Recognition of an alkyl sulfatase C-terminal domain-containing protein by a minibinder

The starting design was a helical minibinder of 82 residues, set against a mostly helical surface of an alkyl sulfatase C-terminal domain-containing protein from a Euryarchaeota archaeon.

Target sequence: MEIGEELRRTIEKFVGEVNNNERVQKLIRKWSSVVNIWGRDIDEGYILEVQNGKVISVRKAASKDDATVKVIGDTATLIRMFNGKEKIAHLYLDGVIETYGSERDQIVLDAIARLLWS

Starting design: GYYEKLLKLVEEWEKEAYKSPDPLIILLFLANDKIEIGVAMKDDKLIEDTLNSANEFKNGVIDTPDADEAIEILDQIIEKAQ

In silico complex, binder last:
């Protein structure tokens, strides 16, 4: 399987978990954002459109800049992160991923991860 | 070192979380991080200050919709502080 397809499947699985987990939904019910998850090693990424806590759309990003809120990293790293194998804060602090556009969105994604995988 | 950088990030995230309409659970997750950092750095003042803040939150969440979840996280924080 191509690593880009694995990223897509990982992101769609994460979205399903977000949309169907009651604790996550309670936490993020007022959260709206458009987030580009971008694999810099393959120049490929996916846009999550979130409205009032629900991810209503997942689409392939047209470019790294297709949203102002971005999470950028090597695709293998992003796959591990969105499967709960890596902590977002640690990856950010070590410079393994880069995040842009909204510190609040980083905080919310980290909190989602804690509810899903801790 | 690493823990000093992590503490700085956690403190930045605390400031940003207070701008949110529902900051409590996020703030408790960050308090849990501060206990872990304090233990790793052997910083008794950080641990004590974090516990005091967490206990103030616990007193404030009684009779709120988030009480059960908040108390669960607070009990983990207190346990780690030993």
């Amino acid at each position: 399987m191509e690593i880009g397809e694995e990223l897509r499947r990982t992101i769609e699985k994460f979205v399903g978990e977000v949309n169907n987990n009651e604790r996550v939904q309670k936490l993020i019910r007022k959260w709206s954002s458009v987030v580009n998850i971008w694999g810099r090693d393959i120049d490929e990424g996916y846009i999550l459109e979130v409205q009032n806590g629900k991810v209503i759309s997942v689409r392939k990003a047209a470019s790294k800049d297709d949203a102002t809120v971005k999470v950028i990293g090597d695709t293998a790293t992003l796959i591990r992160m969105f499967n709960g194998k890596e902590k977002i804060a640690h990856l950010y602090l070590d410079g393994v991923i880069e995040t842009y556009g909204s510190e609040r969105d980083q905080i919310v994604l980290d909190a989602i991860a804690r509810l899903l995988w801790s | 070192g690493y823990y000093e950088k992590l503490l700085k990030l956690v403190e930045e995230w605390e400031k940003e979380a207070y701008k949110s309409p529902d900051p409590l659970i996020i703030l408790l997750f960050l308090a849990n991080d501060k206990i872990e950092i304090g233990v790793a750095m052997k910083d008794d003042k950080l641990i004590e200050d974090t516990l005091n803040s967490a206990n103030e939150f616990k007193n404030g969440v009684i009779d709120t919709p988030d009480a059960d979840e908040a108390i669960e996280i607070l009990d983990q924080i207190i346990e780690k502080a030993q």

All structures and outcomes described here were computational predictions, and none was measured.

On the binder's first helix, Y2, L6 and L9 covered a target patch formed by A89, Y92 and L93. Binder W13 lay against target A89, E103, I107 and D110, and binder E16 against target E103, R104 and I107. From the second helix, I25 and I26 met target L27 and I107, F29 rested on target A111, R114 and L115, and D33 formed a salt bridge with target R114. From the fourth helix, D66 and E69 paired with target K26 and R23.

Each step altered the best design so far, called the working design, and was judged against it.

Step 1. With P65A+E72P in place, the target was predicted to be engaged about as well as by the starting design. Binder position 65 lost its backbone hydrogen bond to target K26, and position 72 its faint contact with target R23. Binder E69 switched its salt bridge from R23 to K26, perhaps in compensation. Neither change was kept.

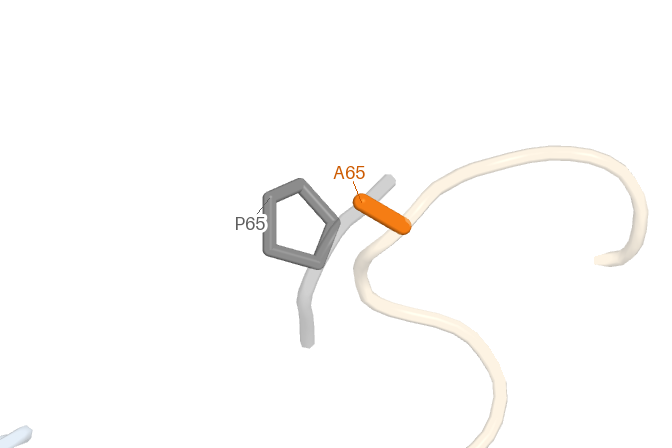
The site of P65A, with the old side chain gray and the new one orange; target residues, blue in the close-ups, are too distant to appear here. Here and below, any dashes link polar atoms that lie close in one sampled model; the discussion ignores those that don't recur across predictions.

Step 2. The computed verdict on W13M+E72F was greatly reduced binding, and both changes were dropped. The binder could no longer be placed reliably on the target, so no new contacts could be read. Losing the broad tryptophan ring, which had reached from target A89 to D110, was a plausible cause, although its effect could not be separated from that of E72F.

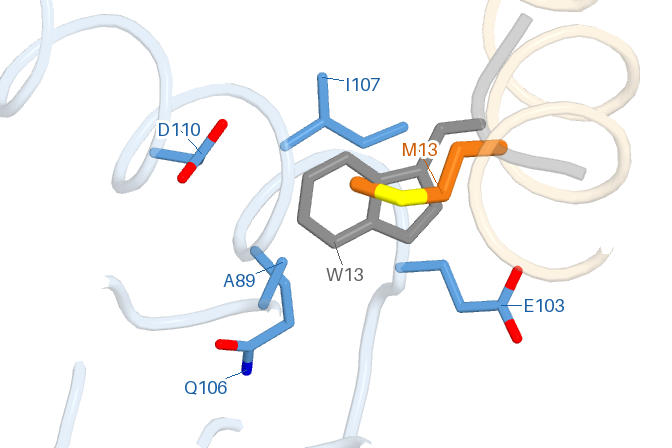
W13M among target A89, E103, Q106, I107 and D110.

Step 3. The P65I mutant was expected to bind much as the working design did, and was not retained. Isoleucine in this binder loop only grazed target K26 and R29, and binder W13 drew away from target A89. The backbone hydrogen bond to K26 had again vanished without evident cost, suggesting that it contributed little.

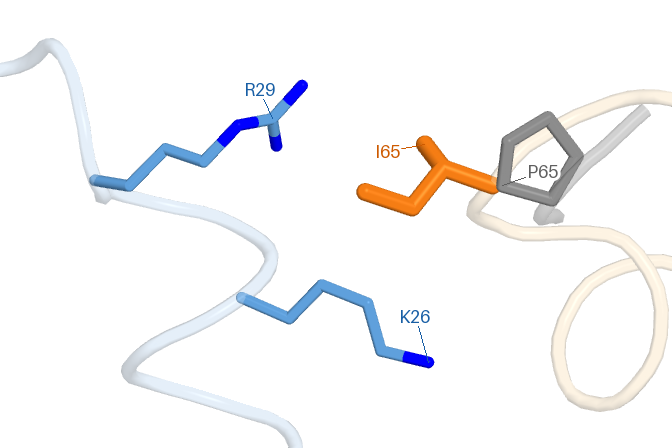
P65I beside target K26 and R29.

Step 4. With E69M in place, the target was engaged better in the model, and this became the working design. The glutamate had formed a salt bridge with target R23. Methionine still lay along R23 and also reached target L115, while binder E72 now supplied the salt bridge. An uncharged side chain may have been better suited to this border between charged and nonpolar surface.

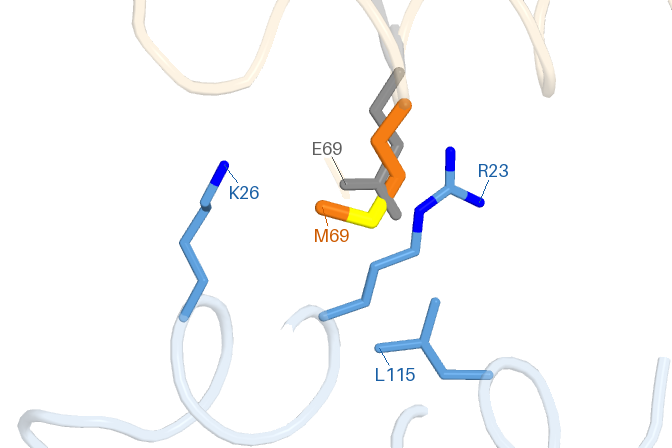
E69M with target R23, K26 and L115.

Step 5. The verdict on L9H was reduced predicted binding, so leucine stayed. Histidine kept contact with target Y92 and L93 but lost A89, and binder Y2 also parted from L93. The polar imidazole was probably a poorer match than leucine for this largely hydrophobic patch.

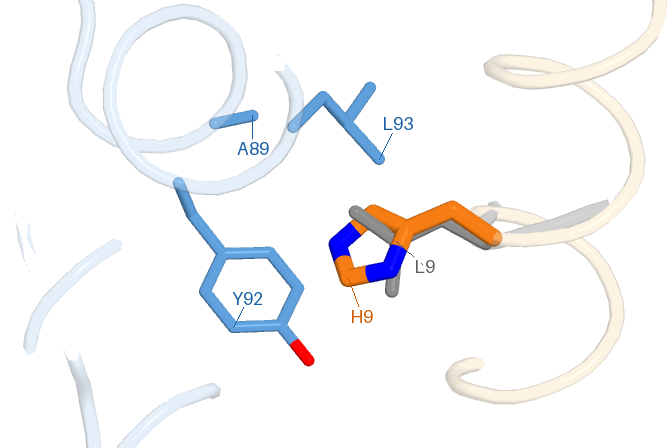
L9H facing target A89, Y92 and L93.

Step 6. The E16Q+M69E mutant was expected to bind far less avidly than the working design, and was discarded. Binder Q16 stayed against target E103 but gave up R104 and I107, while the restored E69 lost target L115 and hardly reached R23. Undoing step 4 presumably explained part of the loss, and removing a negative charge beside R104 may have added to it.

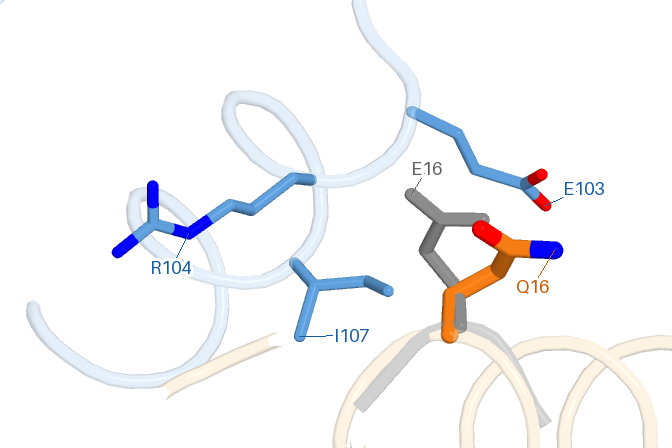
E16Q with target E103, R104 and I107.

Step 7. With E72F in place, the target was predicted to be engaged less well than by the working design, and the change was rejected. The ring lay against target R23 and L115, but the glutamate's salt bridge to R23 was gone. With binder position 69 no longer acidic, that charge pair was apparently worth more than the added nonpolar contact.

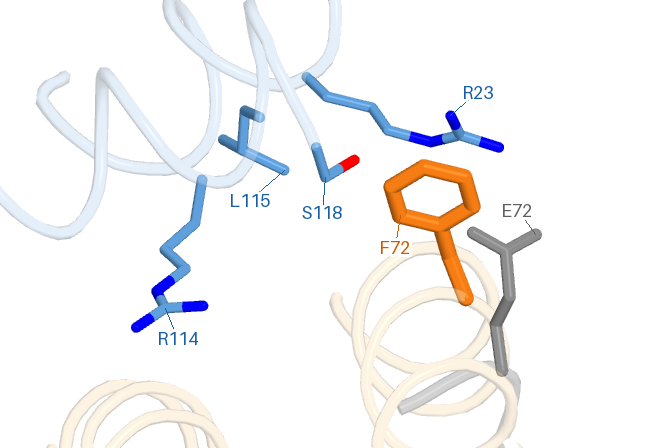
E72F near target R23, R114, L115 and S118.

Step 8. For E16R+L30V, the computed verdict was a large loss of binding, and neither change survived. The binder settled in a different position, with R16 only skimming target Y92, L93 and E103, away from the glutamate's partners R104 and I107. Binder V30 lost the leucine's marginal contact with target R114. Either change could have driven the rearrangement.

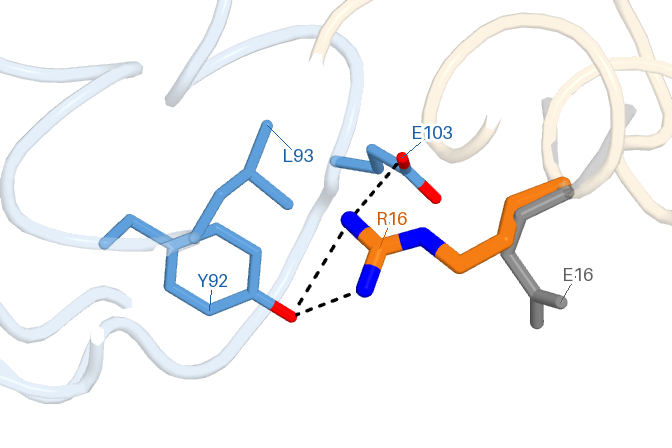
E16R near target Y92, L93 and E103, with the old binder laid onto the new pose.

Step 9. The L30I mutant was expected to bind far less avidly than the working design, and was set aside. Leucine had only brushed target R114, whereas isoleucine rested on target I107, so the local contacts did not explain the loss. Elsewhere, binder D33 came close to the like-charged target D110, and the first helix lost contacts with target H90 and E103. A beta-branched side chain may have disturbed the seating of the second helix.

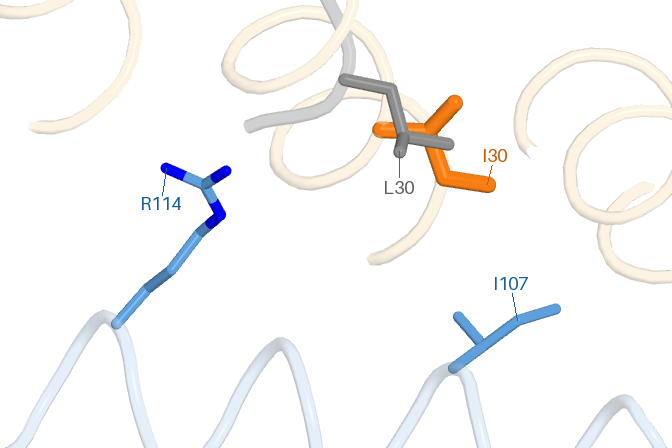
L30I with target I107 and R114.

Step 10. With E72I in place, modelled engagement of the target was far poorer, so the working design kept its glutamate. The salt bridge to target R23 gave way to a glancing contact. As in step 7, the missing charge was the likely cause, and isoleucine lacked the packing that may have softened the loss for phenylalanine.

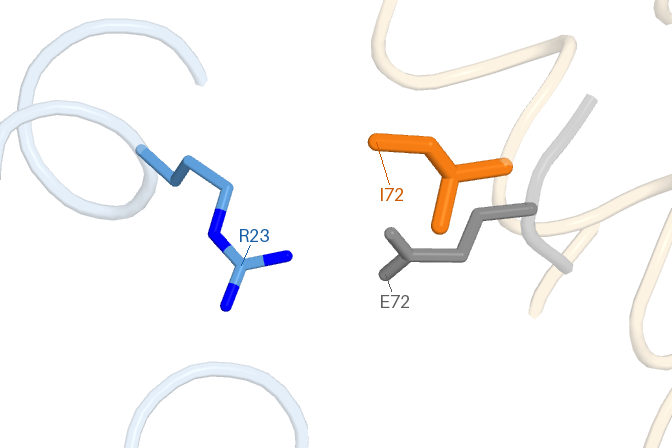
E72I opposite target R23.

Step 11. The predicted verdict on F29L was reduced binding, and the change was dropped. Leucine still met target A111 and L115 but lost both the packing against R114 and the backbone hydrogen bond to it. Binder D33 also approached the acidic target D110. Hydrophobic character alone seemed insufficient at a site where a flat aromatic ring could lie along an arginine.

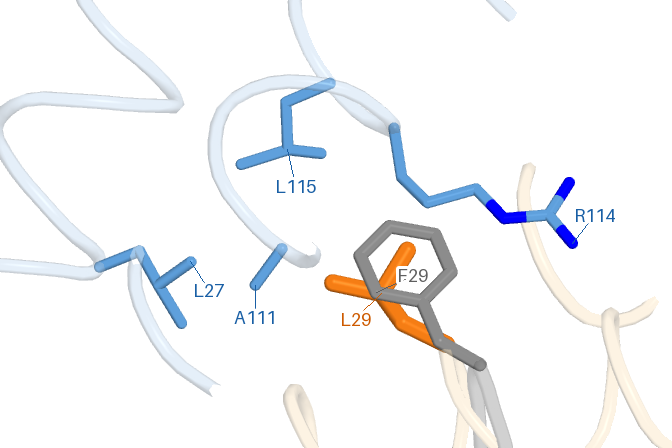
F29L among target L27, A111, R114 and L115.

Step 12. The K5Q mutant was expected to bind about as well as the working design, and was not adopted. Lysine and glutamine each made only slight contact with target L93, which suggested that charge mattered little at this edge of the binder's first helix.

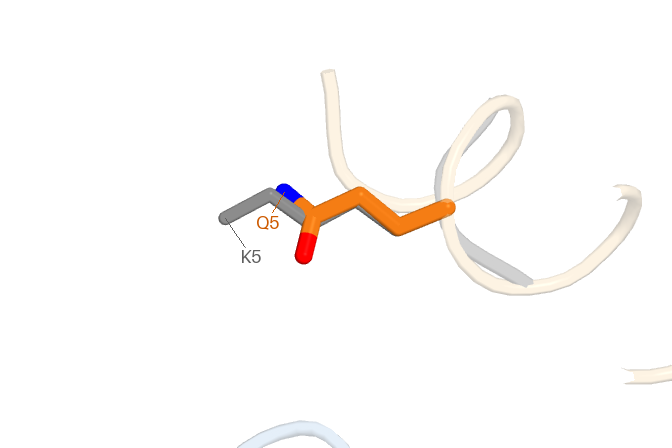
The site of K5Q, with no target residue near enough to be drawn.

Step 13. With M69T in place, the target was predicted to be engaged about as well as by the working design, which retained methionine. Threonine replaced packing against target R23 and L115 with a hydrogen bond to R23. The L115 contact thus appeared dispensable, and the gain in step 4 may have owed something to removing the glutamate itself.

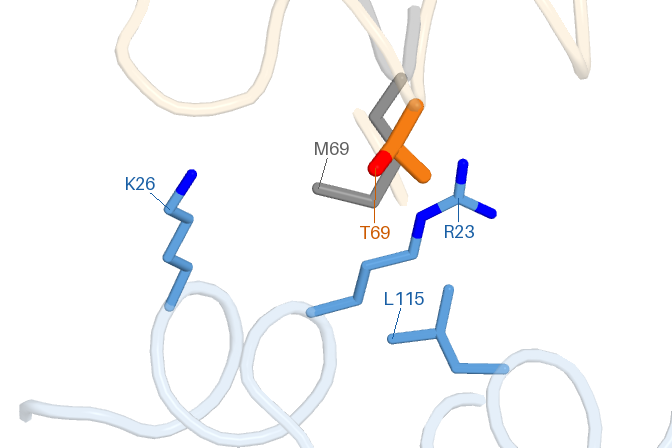
M69T with target R23, K26 and L115.

Step 14. The computed verdict on F29S was sharply reduced binding, and phenylalanine remained. Serine scarcely reached target A111 and R114, and lost both L115 and the backbone hydrogen bond to R114. The decline from phenylalanine through leucine to serine suggested that this site needed a large nonpolar surface to cover it.

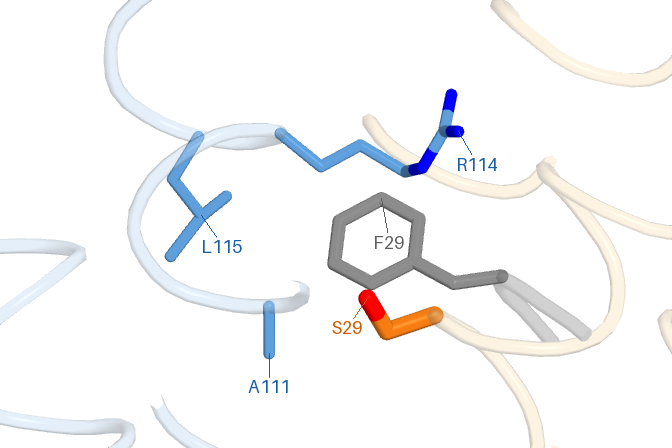
F29S facing target A111, R114 and L115.

Step 15. The E16R+E36R mutant was expected to bind less avidly than the working design, and was discarded. Binder R16 turned a like-charge encounter with target E103 into a salt bridge, but left R104 and I107. Binder position 36, previously just within reach of target K87, now placed a positive charge near target R114, and the binder as a whole moved. The new salt bridge apparently did not repay these costs, which could not be assigned to either change alone.

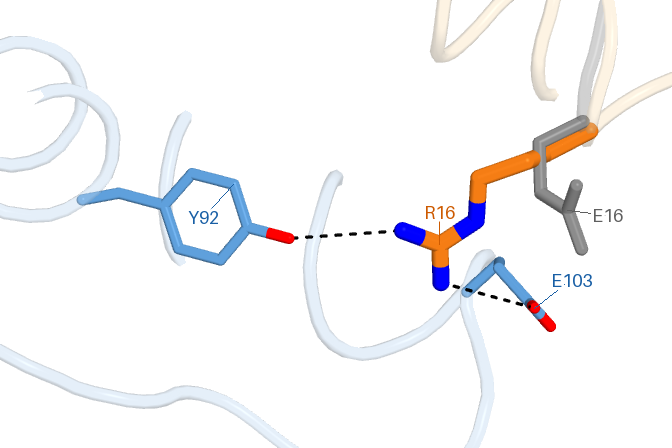
E16R near target Y92 and E103, with the old binder superimposed on the new pose.

Step 16. With Y2F+S20M in place, the target was engaged better in the model, and both changes entered the working design. Binder F2 kept the tyrosine's contacts with target H90 and L93 and added D94. In the loop after the first helix, M20 lay along target R104, which serine had hardly reached, and binder K19 gained a backbone hydrogen bond to that arginine. Closer packing at either end of the helix could have produced the gain.

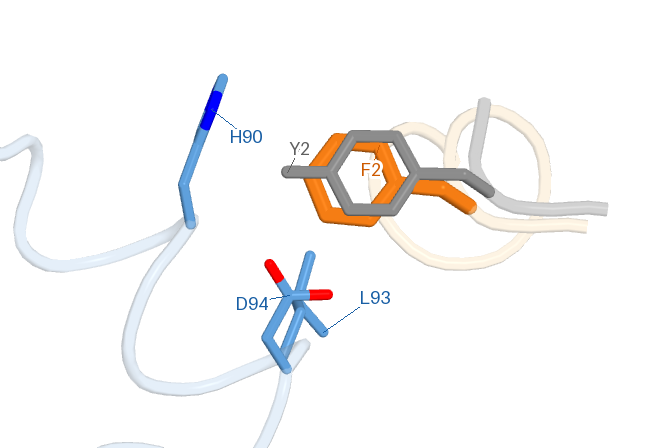
Y2F with target H90, L93 and D94.

Step 17. The verdict on I37V was improved predicted binding, and the change was carried forward. Neither side chain made lasting contact with the target, so the effect was presumably indirect. Binder E36 gained a salt bridge with target K87 and binder M20 reached target I107, while binder L6 and W13 lost target H90 and E103, respectively. The smaller residue may have let the second helix settle differently.

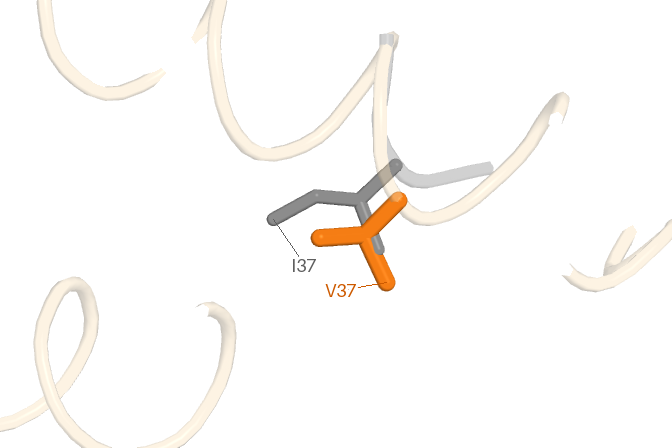
The site of I37V, with no target residue near enough to be drawn.

The best design overall was that of step 17, which carried Y2F+S20M+I37V+E69M. It was predicted to bind far better than the starting design, and its interface was modelled with confidence.

Final design: GFYEKLLKLVEEWEKEAYKMPDPLIILLFLANDKIEVGVAMKDDKLIEDTLNSANEFKNGVIDTPDADMAIEILDQIIEKAQ

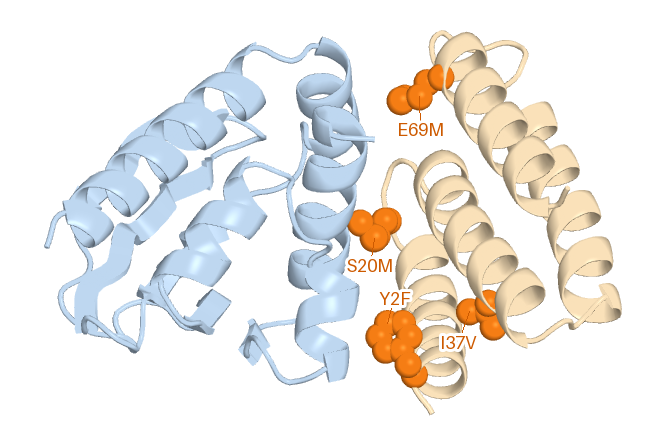
The whole final complex, with the target pale blue, the binder pale orange and the side chains that differ from the start as orange spheres.

The predictions favored a binder that covered the target's nonpolar patches with large hydrophobic side chains. The clearest cases were binder F29, against target A111, R114 and L115, and binder L9, against target L93. Binder W13, over target Q106, I107 and D110, also appeared important, although it was never changed alone. Binder F2 and M20 were favored as a pair, as were a neutral methionine or threonine at position 69 and valine at position 37.

Around these contacts, the favored design set acidic residues against the target's basic ones: binder E16, D22, D33, E36, D66 and E72 paired with target R104, R29, R114, K87, K26 and R23, respectively. Support was most direct for E72 once position 69 was neutral, while that for E16 came only from paired changes. Binder positions 5 and 65 tolerated the replacements tried. The predictions argued against a smaller side chain at binder position 29, histidine at 9, beta-branching at 30, and giving up the acids at 16, 36 or 72, even in exchange for a new contact.